# Shaping an antibody against a Paramecium RING domain

The target, from a Paramecium RING-type domain-containing protein: MIQIVEERSEGQQSQQFGIDEAISRRWDEVANQLRQEIQQLERQMWQNNVDRMFQKGNGVPKKYLQKLKQMKMGKSNRQCSICCNQFEKDELIIQLPCKHIYHKFCVESWLQNSTKCPNCRADVLEELRGLEK

The starting antibody Fv: VH: EVQLQESGPSLVKPSQTLSLTCSVTGDSITNGNWSWIRKFPGNKLEYMGYITYDGGADYHPSLKSRISITRDTSKNQYYLQLNSVTTEDTATYYCARTSSYYWGQGTSVTVSS VL: DIVLTQSPATLSVTPGDSVSLSCRASQSIGRLLHWYQQKSHESPRLLIKYASTSLSGIPSRFSGSGSGTDFTLSINSVETEDFGMYFCQQKFGFLKTFGGGTKLEIK

Modelled complex:
């Protein structure tokens, strides 16, 4: 094996750099693999929640939906877990009492058939009724 | 304004890998989620999958065994690889921002011997 | 999982006619449906988001309605530039399923 560097120290640096680069590539591969597995699990959980959402009972009455905190989204890399789309700047979003955020129309569609936060399962209707007291 | 442009071969032989590039201008690809969509002859649209701002990808289950979506943030590009193509993969391929507000112009790919 | 059925497959009309295009979901999707227009040799163009909200710059003759499983795109007084394909797309989750499309053509 020929050392490809100009100097002996560069040869050592080049060899160590090659090892560091190989380790870095393995970490990137592992990270991508783990990311994909996490996304698969999130998709499965989301699908189970969708199947349950439209087969279950009453949601949040419209008068309480109107009490939810609305705002316009700033620039963000975050996504709505209901539609799995990134939030775009200036889109209407709703923050639930538990602080999770969603596109306005996504969470309003969700809350027609469920009183629970899609992420943490906090009871949105119970929290909104508590504000009346 | 965000703009997307597809590039790649217009003809691919069966059993080969289709490789397409989407070049993005007007924003960094680390600031969004990016998708591939195709339109078959007969005007049917299929959502193929997407890559997230941090590099994760998710795919339509029917394609999962042979699709890969990757990116190069230094070039502000993301890529589609579709392995083992058949004539059924003949389509116009679009890149798009996952919000569906920004689409590329599309690139036509024919899979033929 | 969620199947979108668009009808009719083809709609032949004369400019000036008013038309309605149907999209039916196999299960309720609330308001999570978008409508797209695609003319020959162009990419799809988003017309209506969340069943009924028009994007800025979309002519007022386009309107959307519906919730749950039944959705309608209406075009009042069709103009010659309106001919082309129309697709609905559901927005639940990562599988952003498209309907089969309706071709609006001149009669």

The site spans a helical stretch around R43 to F54, a loop from S76 to E88, and a patch around F105. Antibody residues carry H: or L: for the heavy or light chain, target residues have no prefix, and numbering is sequential along each chain. All structures and binding effects here are computed, not measured. Each design mutates the parent sequence, meaning the best one so far.

## The target loop and the F105 patch

What do H:D27E and L:K91W do together? H:D27, in CDR-H1, forms a salt bridge with K75, while L:K91, in CDR-L3, grazes C83 and N85.

Result: Predicted affinity is lower. The model cannot place the antibody reliably, and neither mutation can be singled out.

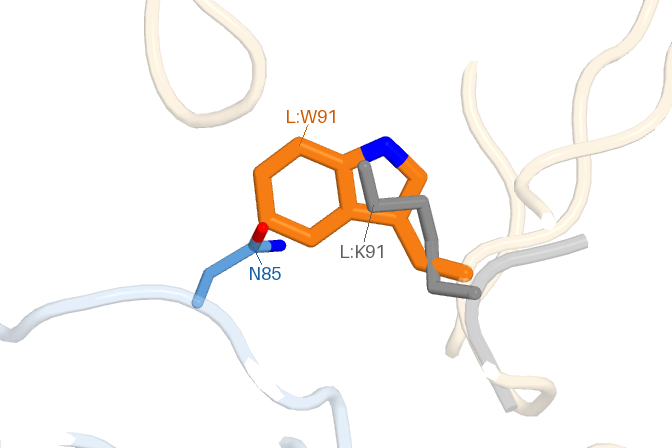
L:K91W near N85, with the old side chain in gray, the new one in orange and target residues in blue. Each close-up shows one of several predicted models, with close polar atoms joined by dashes; only those that persist from model to model count as bonds in the text.

How does L:Y50Q fare? This CDR-L2 tyrosine rests against F105.

Result: Predicted binding is much weaker, with no dependable pose. Glutamine probably cannot replace the broad aromatic face that tyrosine offers F105.

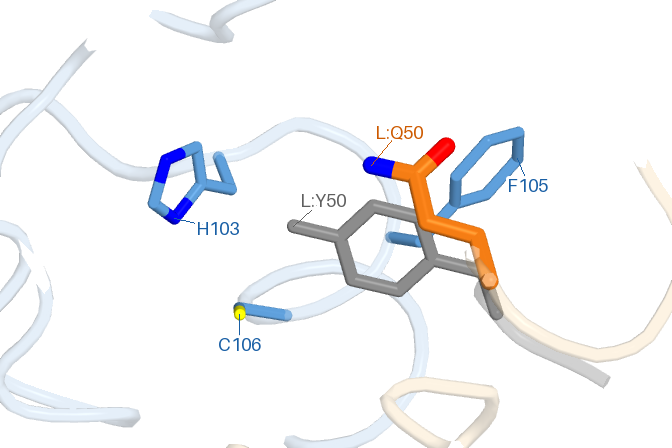
L:Y50Q laid onto the parent's pose, with H103, F105 and C106.

What about L:K96W? The CDR-L3 lysine donates a hydrogen bond to the backbone of C83.

Result: The design is expected to be a much weaker binder. Its placement is uncertain, so no contacts explain the drop.

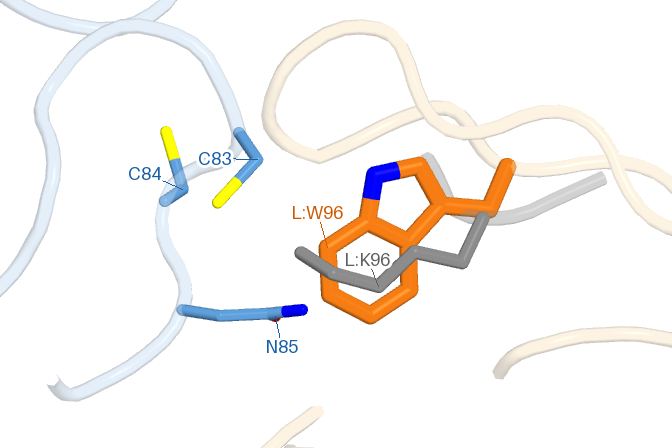
L:K96W laid onto the parent's pose, with C83, C84 and N85.

What follows from pairing H:G56S with H:S99D? H:G56, in CDR-H2, brushes R35 and Q39. H:S99, in CDR-H3, packs against E88 and hydrogen-bonds to it.

Result: The pair is computed to be unfavorable, and no reliable pose emerges. Aspartate may repel E88, though its effect is not isolated.

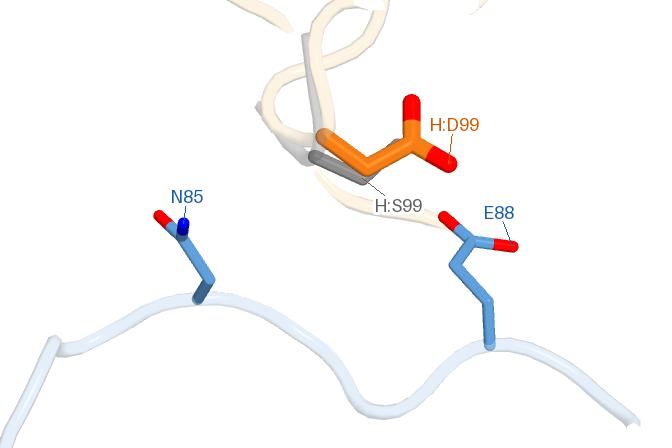
H:S99D laid onto the parent's pose, with N85 and E88.

How does L:K96T do? It replaces the lysine bonded to the C83 backbone with a short polar residue.

Result: Predicted affinity is lower and the pose is unresolved. Threonine may be too short to reach C83.

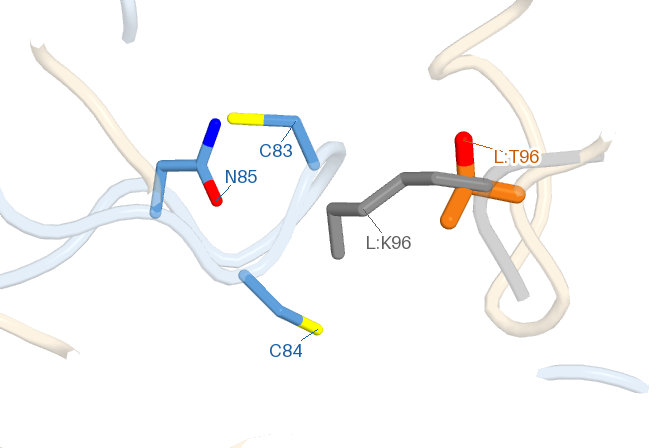
L:K96T beside C83, C84 and N85.

## CDR-L3 between helix and loop

What happens with L:F92L? The phenylalanine lies against W46, V50, M53, F54 and I82, a hydrophobic surface.

Result: Predicted binding is stronger, and this becomes the parent sequence. Leucine packs against V50, D51 and F54, and its backbone hydrogen-bonds to Q47. L:Q27 and L:S28 gain hydrogen bonds to D51 and Q55 respectively, and L:L32 meets F54. The smaller side chain seems to let the light chain settle along the helix.

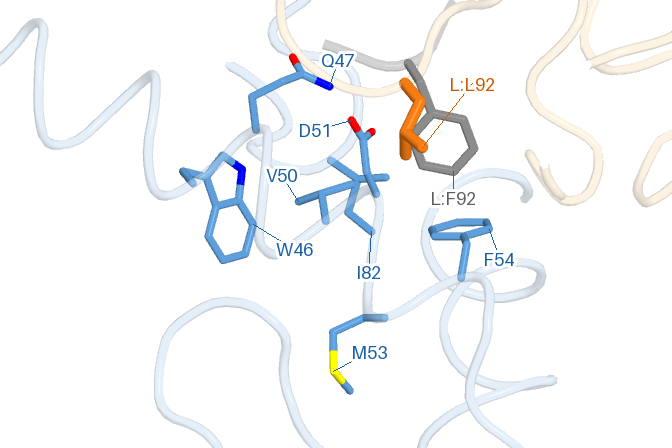
L:F92L among W46, Q47, V50, D51, M53, F54 and I82.

How do H:T52S and L:F94R fare together? H:T52, in CDR-H2, skims Q79. L:F94 contacts R43, Q44, Q47 and C84, with a backbone hydrogen bond to Q47.

Result: This is expected to be a weaker binder. Serine has no lasting contact, and arginine keeps all but Q44. The heavy chain gains contacts with C84 and Q79 but loses others, with R43, N77 and E91. A positive charge beside R43 may hurt, but either mutation could be responsible.

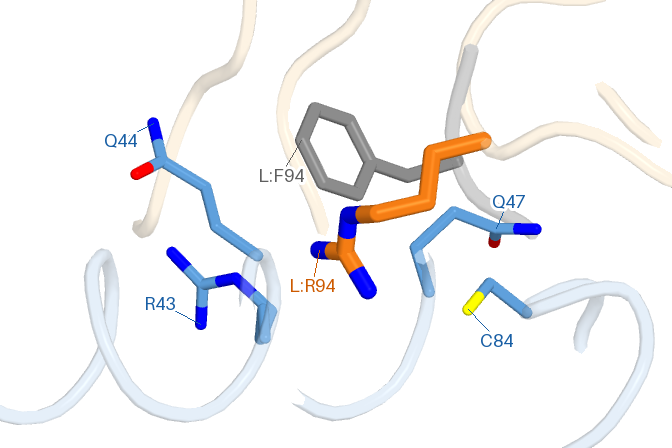
L:F94R with R43, Q44, Q47 and C84.

What does L:K96Y do? Tyrosine takes the place of the lysine that bonds to C83.

Result: It is predicted to be highly damaging, with no trustworthy pose. Tyrosine may not present its hydrogen-bond donor where the C83 backbone needs it.

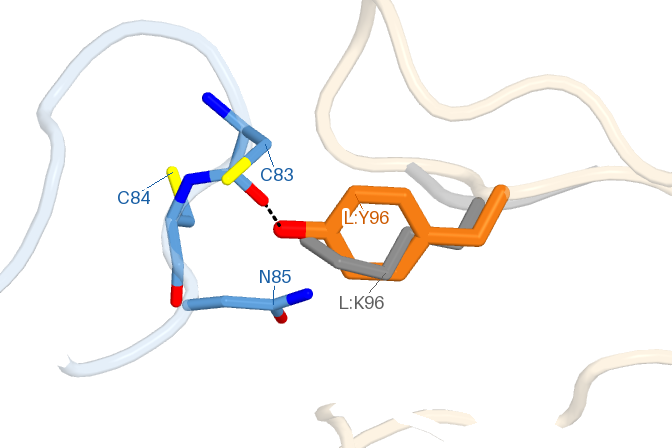
L:K96Y beside C83, C84 and N85.

## The CDR1 loops

What comes of H:G32R? This CDR-H1 glycine makes only a glancing contact with Q86.

Result: Predicted affinity is higher, and the mutation joins the parent sequence. Arginine packs against Q86 and hydrogen-bonds to the backbones of S76 and F87, while H:Y53 lets go of N77. Its length and multiple donors probably suit the loop's exposed carbonyls.

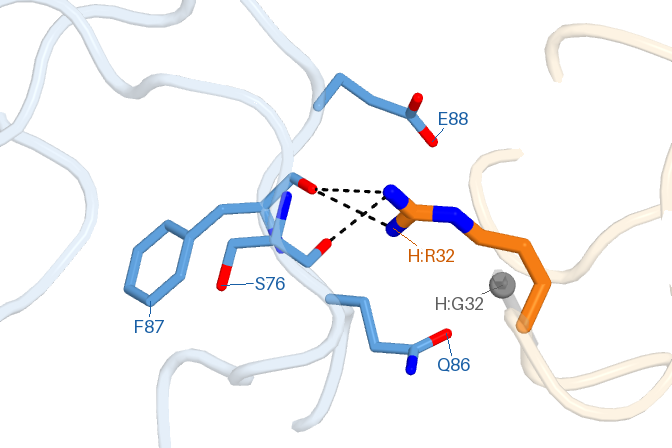
H:G32R with S76, Q86, F87 and E88.

And L:L32N? The CDR-L1 leucine sits against F54 and C106.

Result: Predicted binding is about the same, so the parent stays. Asparagine only grazes C83 and C106, and the pose shifts: H:S99 trades E88 for N85, and H:S100 picks up E88. These contacts may offset the lost hydrophobic packing.

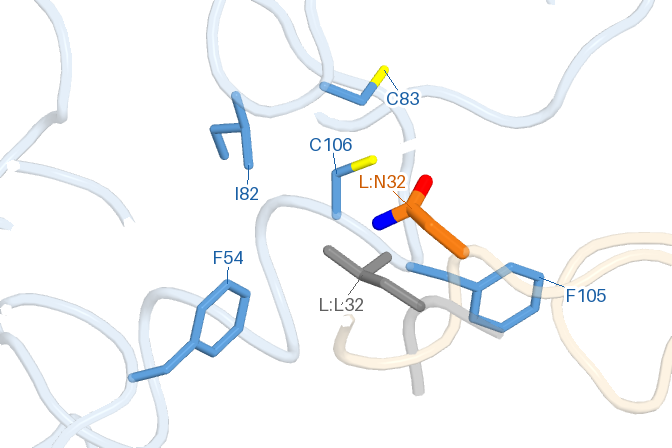
L:L32N with F54, I82, C83, F105 and C106.

## Around Q47, C83 and E88

What do H:Y101H and L:F94L do as a pair? H:Y101, in CDR-H3, leans on E88, and L:F94 touches R43, Q44, Q47 and C84.

Result: The combination is computed to be unfavorable. Histidine makes no steady contact, while leucine keeps its Q47 backbone bond but loses Q44. Both rings may have supplied useful surface, though their shares cannot be separated.

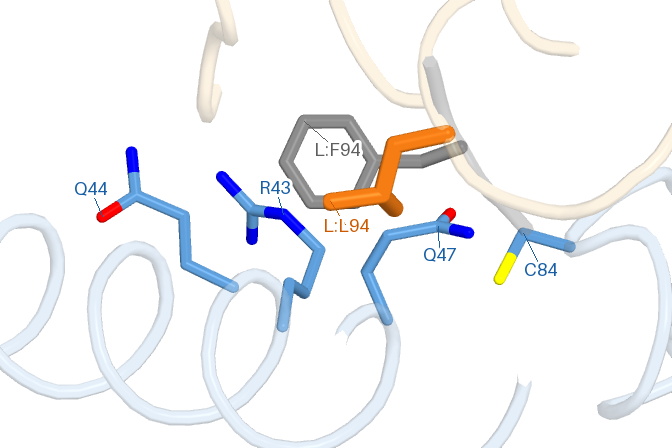
L:F94L with R43, Q44, Q47 and C84.

How does L:L95Y fare? This CDR-L3 leucine packs against Q47 and bonds to it through the backbone.

Result: Predicted binding is weaker. Tyrosine hydrogen-bonds to R43 but gives up Q47, and L:Y50 loses its packing with H103 and C106. The larger ring probably unseats the light chain.

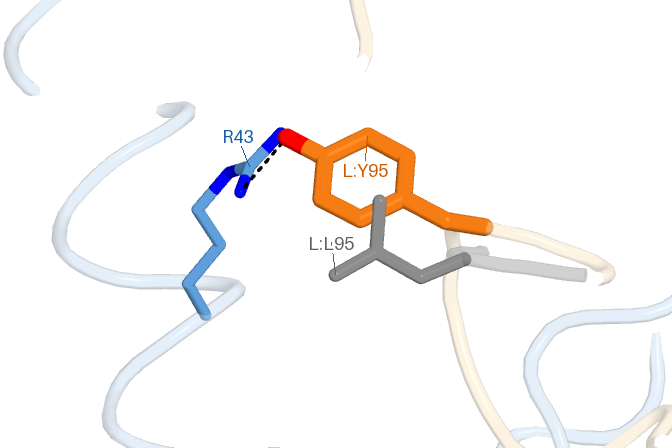
L:L95Y near R43, with the old binder laid onto the new pose.

What happens when L:T53Q accompanies L:K96W? L:T53, in CDR-L2, lightly touches F105, and L:K96 still bonds to the C83 backbone.

Result: The design is expected to be a stronger binder, and both mutations enter the parent sequence. Glutamine merely brushes L92 and F105 on the target. Tryptophan keeps the C83 hydrogen bond, presumably through its ring NH, and packs against C84 and N85. L:K96W alone was predicted to be very damaging in the starting antibody, so its effect appears to depend on context. L:F92L, H:G32R or L:T53Q could each account for the difference.

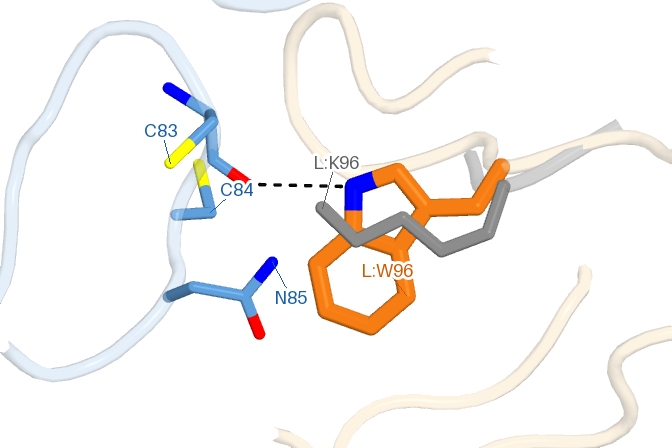
L:K96W against C83, C84 and N85.

What does H:S99G change? The serine packs against E88 and hydrogen-bonds to it.

Result: The mutation is predicted to be tolerated, with no clear gain, and is not kept. Glycine just reaches N85, and H:Y50 gains a hydrogen bond to R43. The serine's bond to E88 looks dispensable.

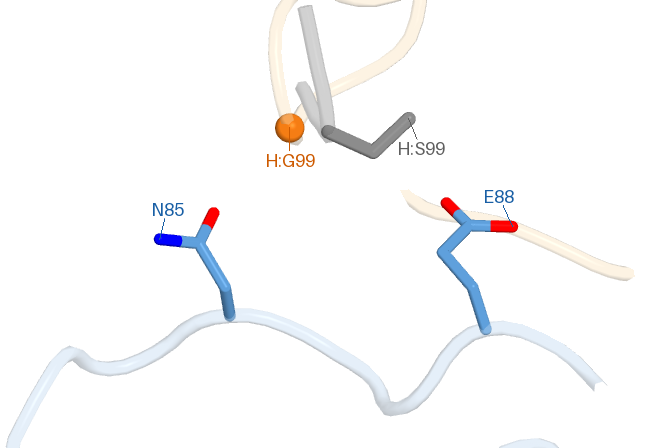
H:S99G near N85 and E88.

How do H:Y53E and L:K91S fare? H:Y53, in CDR-H2, rests on N77, and L:K91 lies against N85.

Result: Predicted affinity is far lower. Both new residues make only faint contacts, L:K49 loses its salt bridge to E91, and L:Y50 loses H103. Thinner packing at two points on the loop may loosen the wider interface, but neither mutation is tested alone.

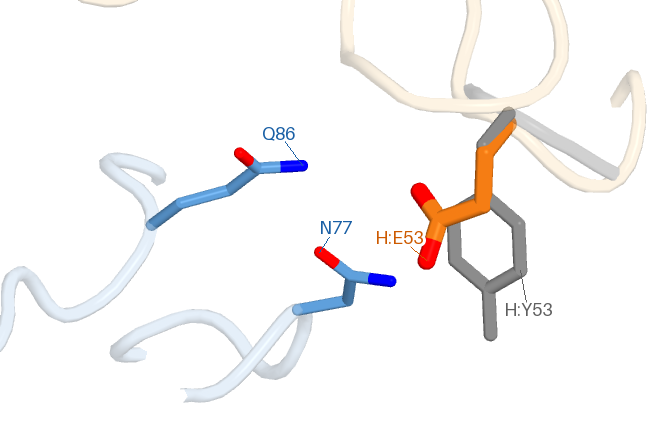
H:Y53E near N77 and Q86, with the old binder laid onto the new pose.

## Beside F54 and I82

What is the effect of L:I29V? This CDR-L1 isoleucine scarcely touches F54.

Result: Predicted affinity is essentially unchanged, and the parent stands. Valine makes the same faint contact, so the missing methyl group probably matters little.

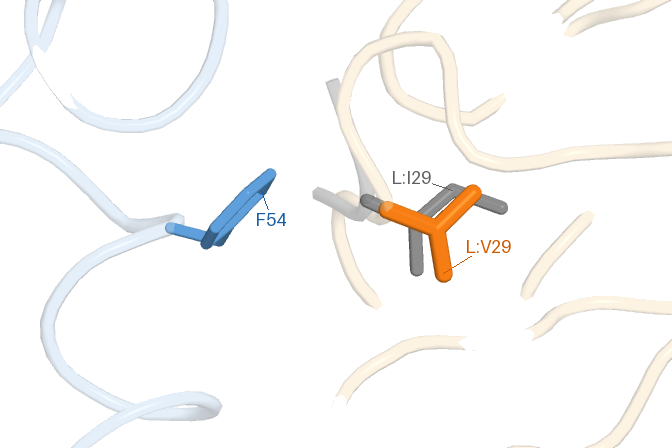
L:I29V near F54.

What if L:I29V is combined with L:G93F? Here the isoleucine that skims F54 changes along with a CDR-L3 glycine whose backbone hydrogen-bonds to that of I82.

Result: The pair is predicted to be severely damaging. Valine now brushes S109. Phenylalanine packs against V50 and F54, but the I82 bond disappears, as do the backbone bonds from L:L92 and L:F94 to Q47. Since L:I29V alone was neutral, L:G93F is the likely cause, perhaps because its bulk pushes CDR-L3 out of place.

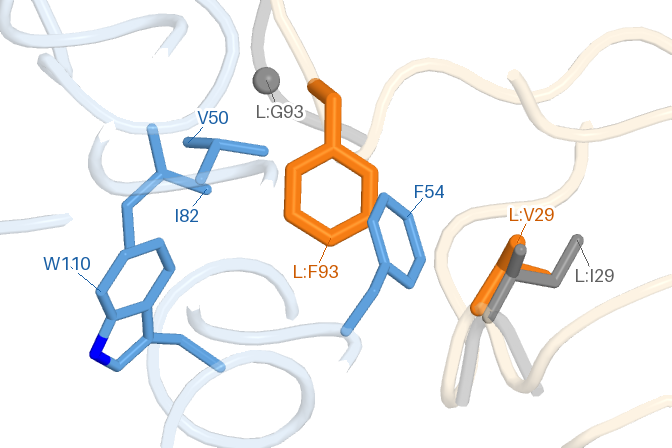
L:G93F and L:I29V with V50, F54, I82 and W110, with the old binder laid onto the new pose.

## The whole interface

The best design carries H:G32R, L:T53Q, L:F92L and L:K96W. Its predicted binding is much stronger than the starting antibody's, with moderate confidence in the modelled interface.

Its sequence: VH: EVQLQESGPSLVKPSQTLSLTCSVTGDSITNRNWSWIRKFPGNKLEYMGYITYDGGADYHPSLKSRISITRDTSKNQYYLQLNSVTTEDTATYYCARTSSYYWGQGTSVTVSS VL: DIVLTQSPATLSVTPGDSVSLSCRASQSIGRLLHWYQQKSHESPRLLIKYASQSLSGIPSRFSGSGSGTDFTLSINSVETEDFGMYFCQQKLGFLWTFGGGTKLEIK

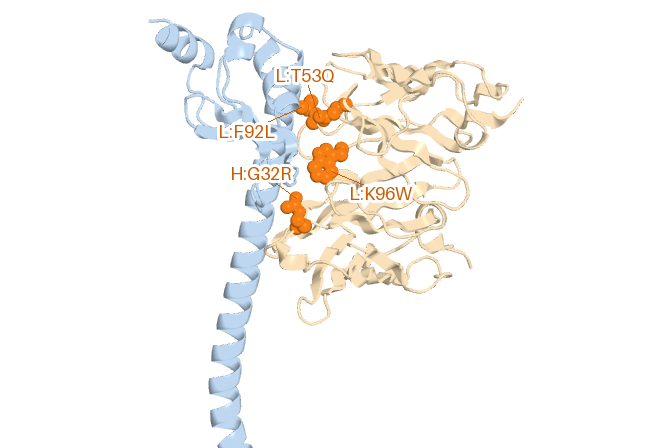
The final complex, with the target in pale blue, the binder in pale orange and the mutated side chains as orange spheres.

The predictions favor a CDR-L3 that sits closely between helix and loop. That means leucine at L:92 against V50 and F54, glycine at L:93 beside I82, and L:F94 and L:L95 bonding to Q47 through their backbones. L:96 appears to need a donor that reaches the C83 backbone, with tryptophan favored only alongside the other retained mutations.

Elsewhere, they favor an aromatic L:Y50 against F105 and arginine at H:32, which grips the loop backbone and forms a salt bridge with E88 in the final model. L:29, L:32 and H:99 each tolerate a smaller residue. They argue against bulky rings at L:93 and L:95, glutamine at L:50, and threonine or tyrosine at L:96. More tentatively, since the evidence comes from paired mutations, they disfavor like charges beside R43 or E88 and trimming H:Y53 and L:K91 together.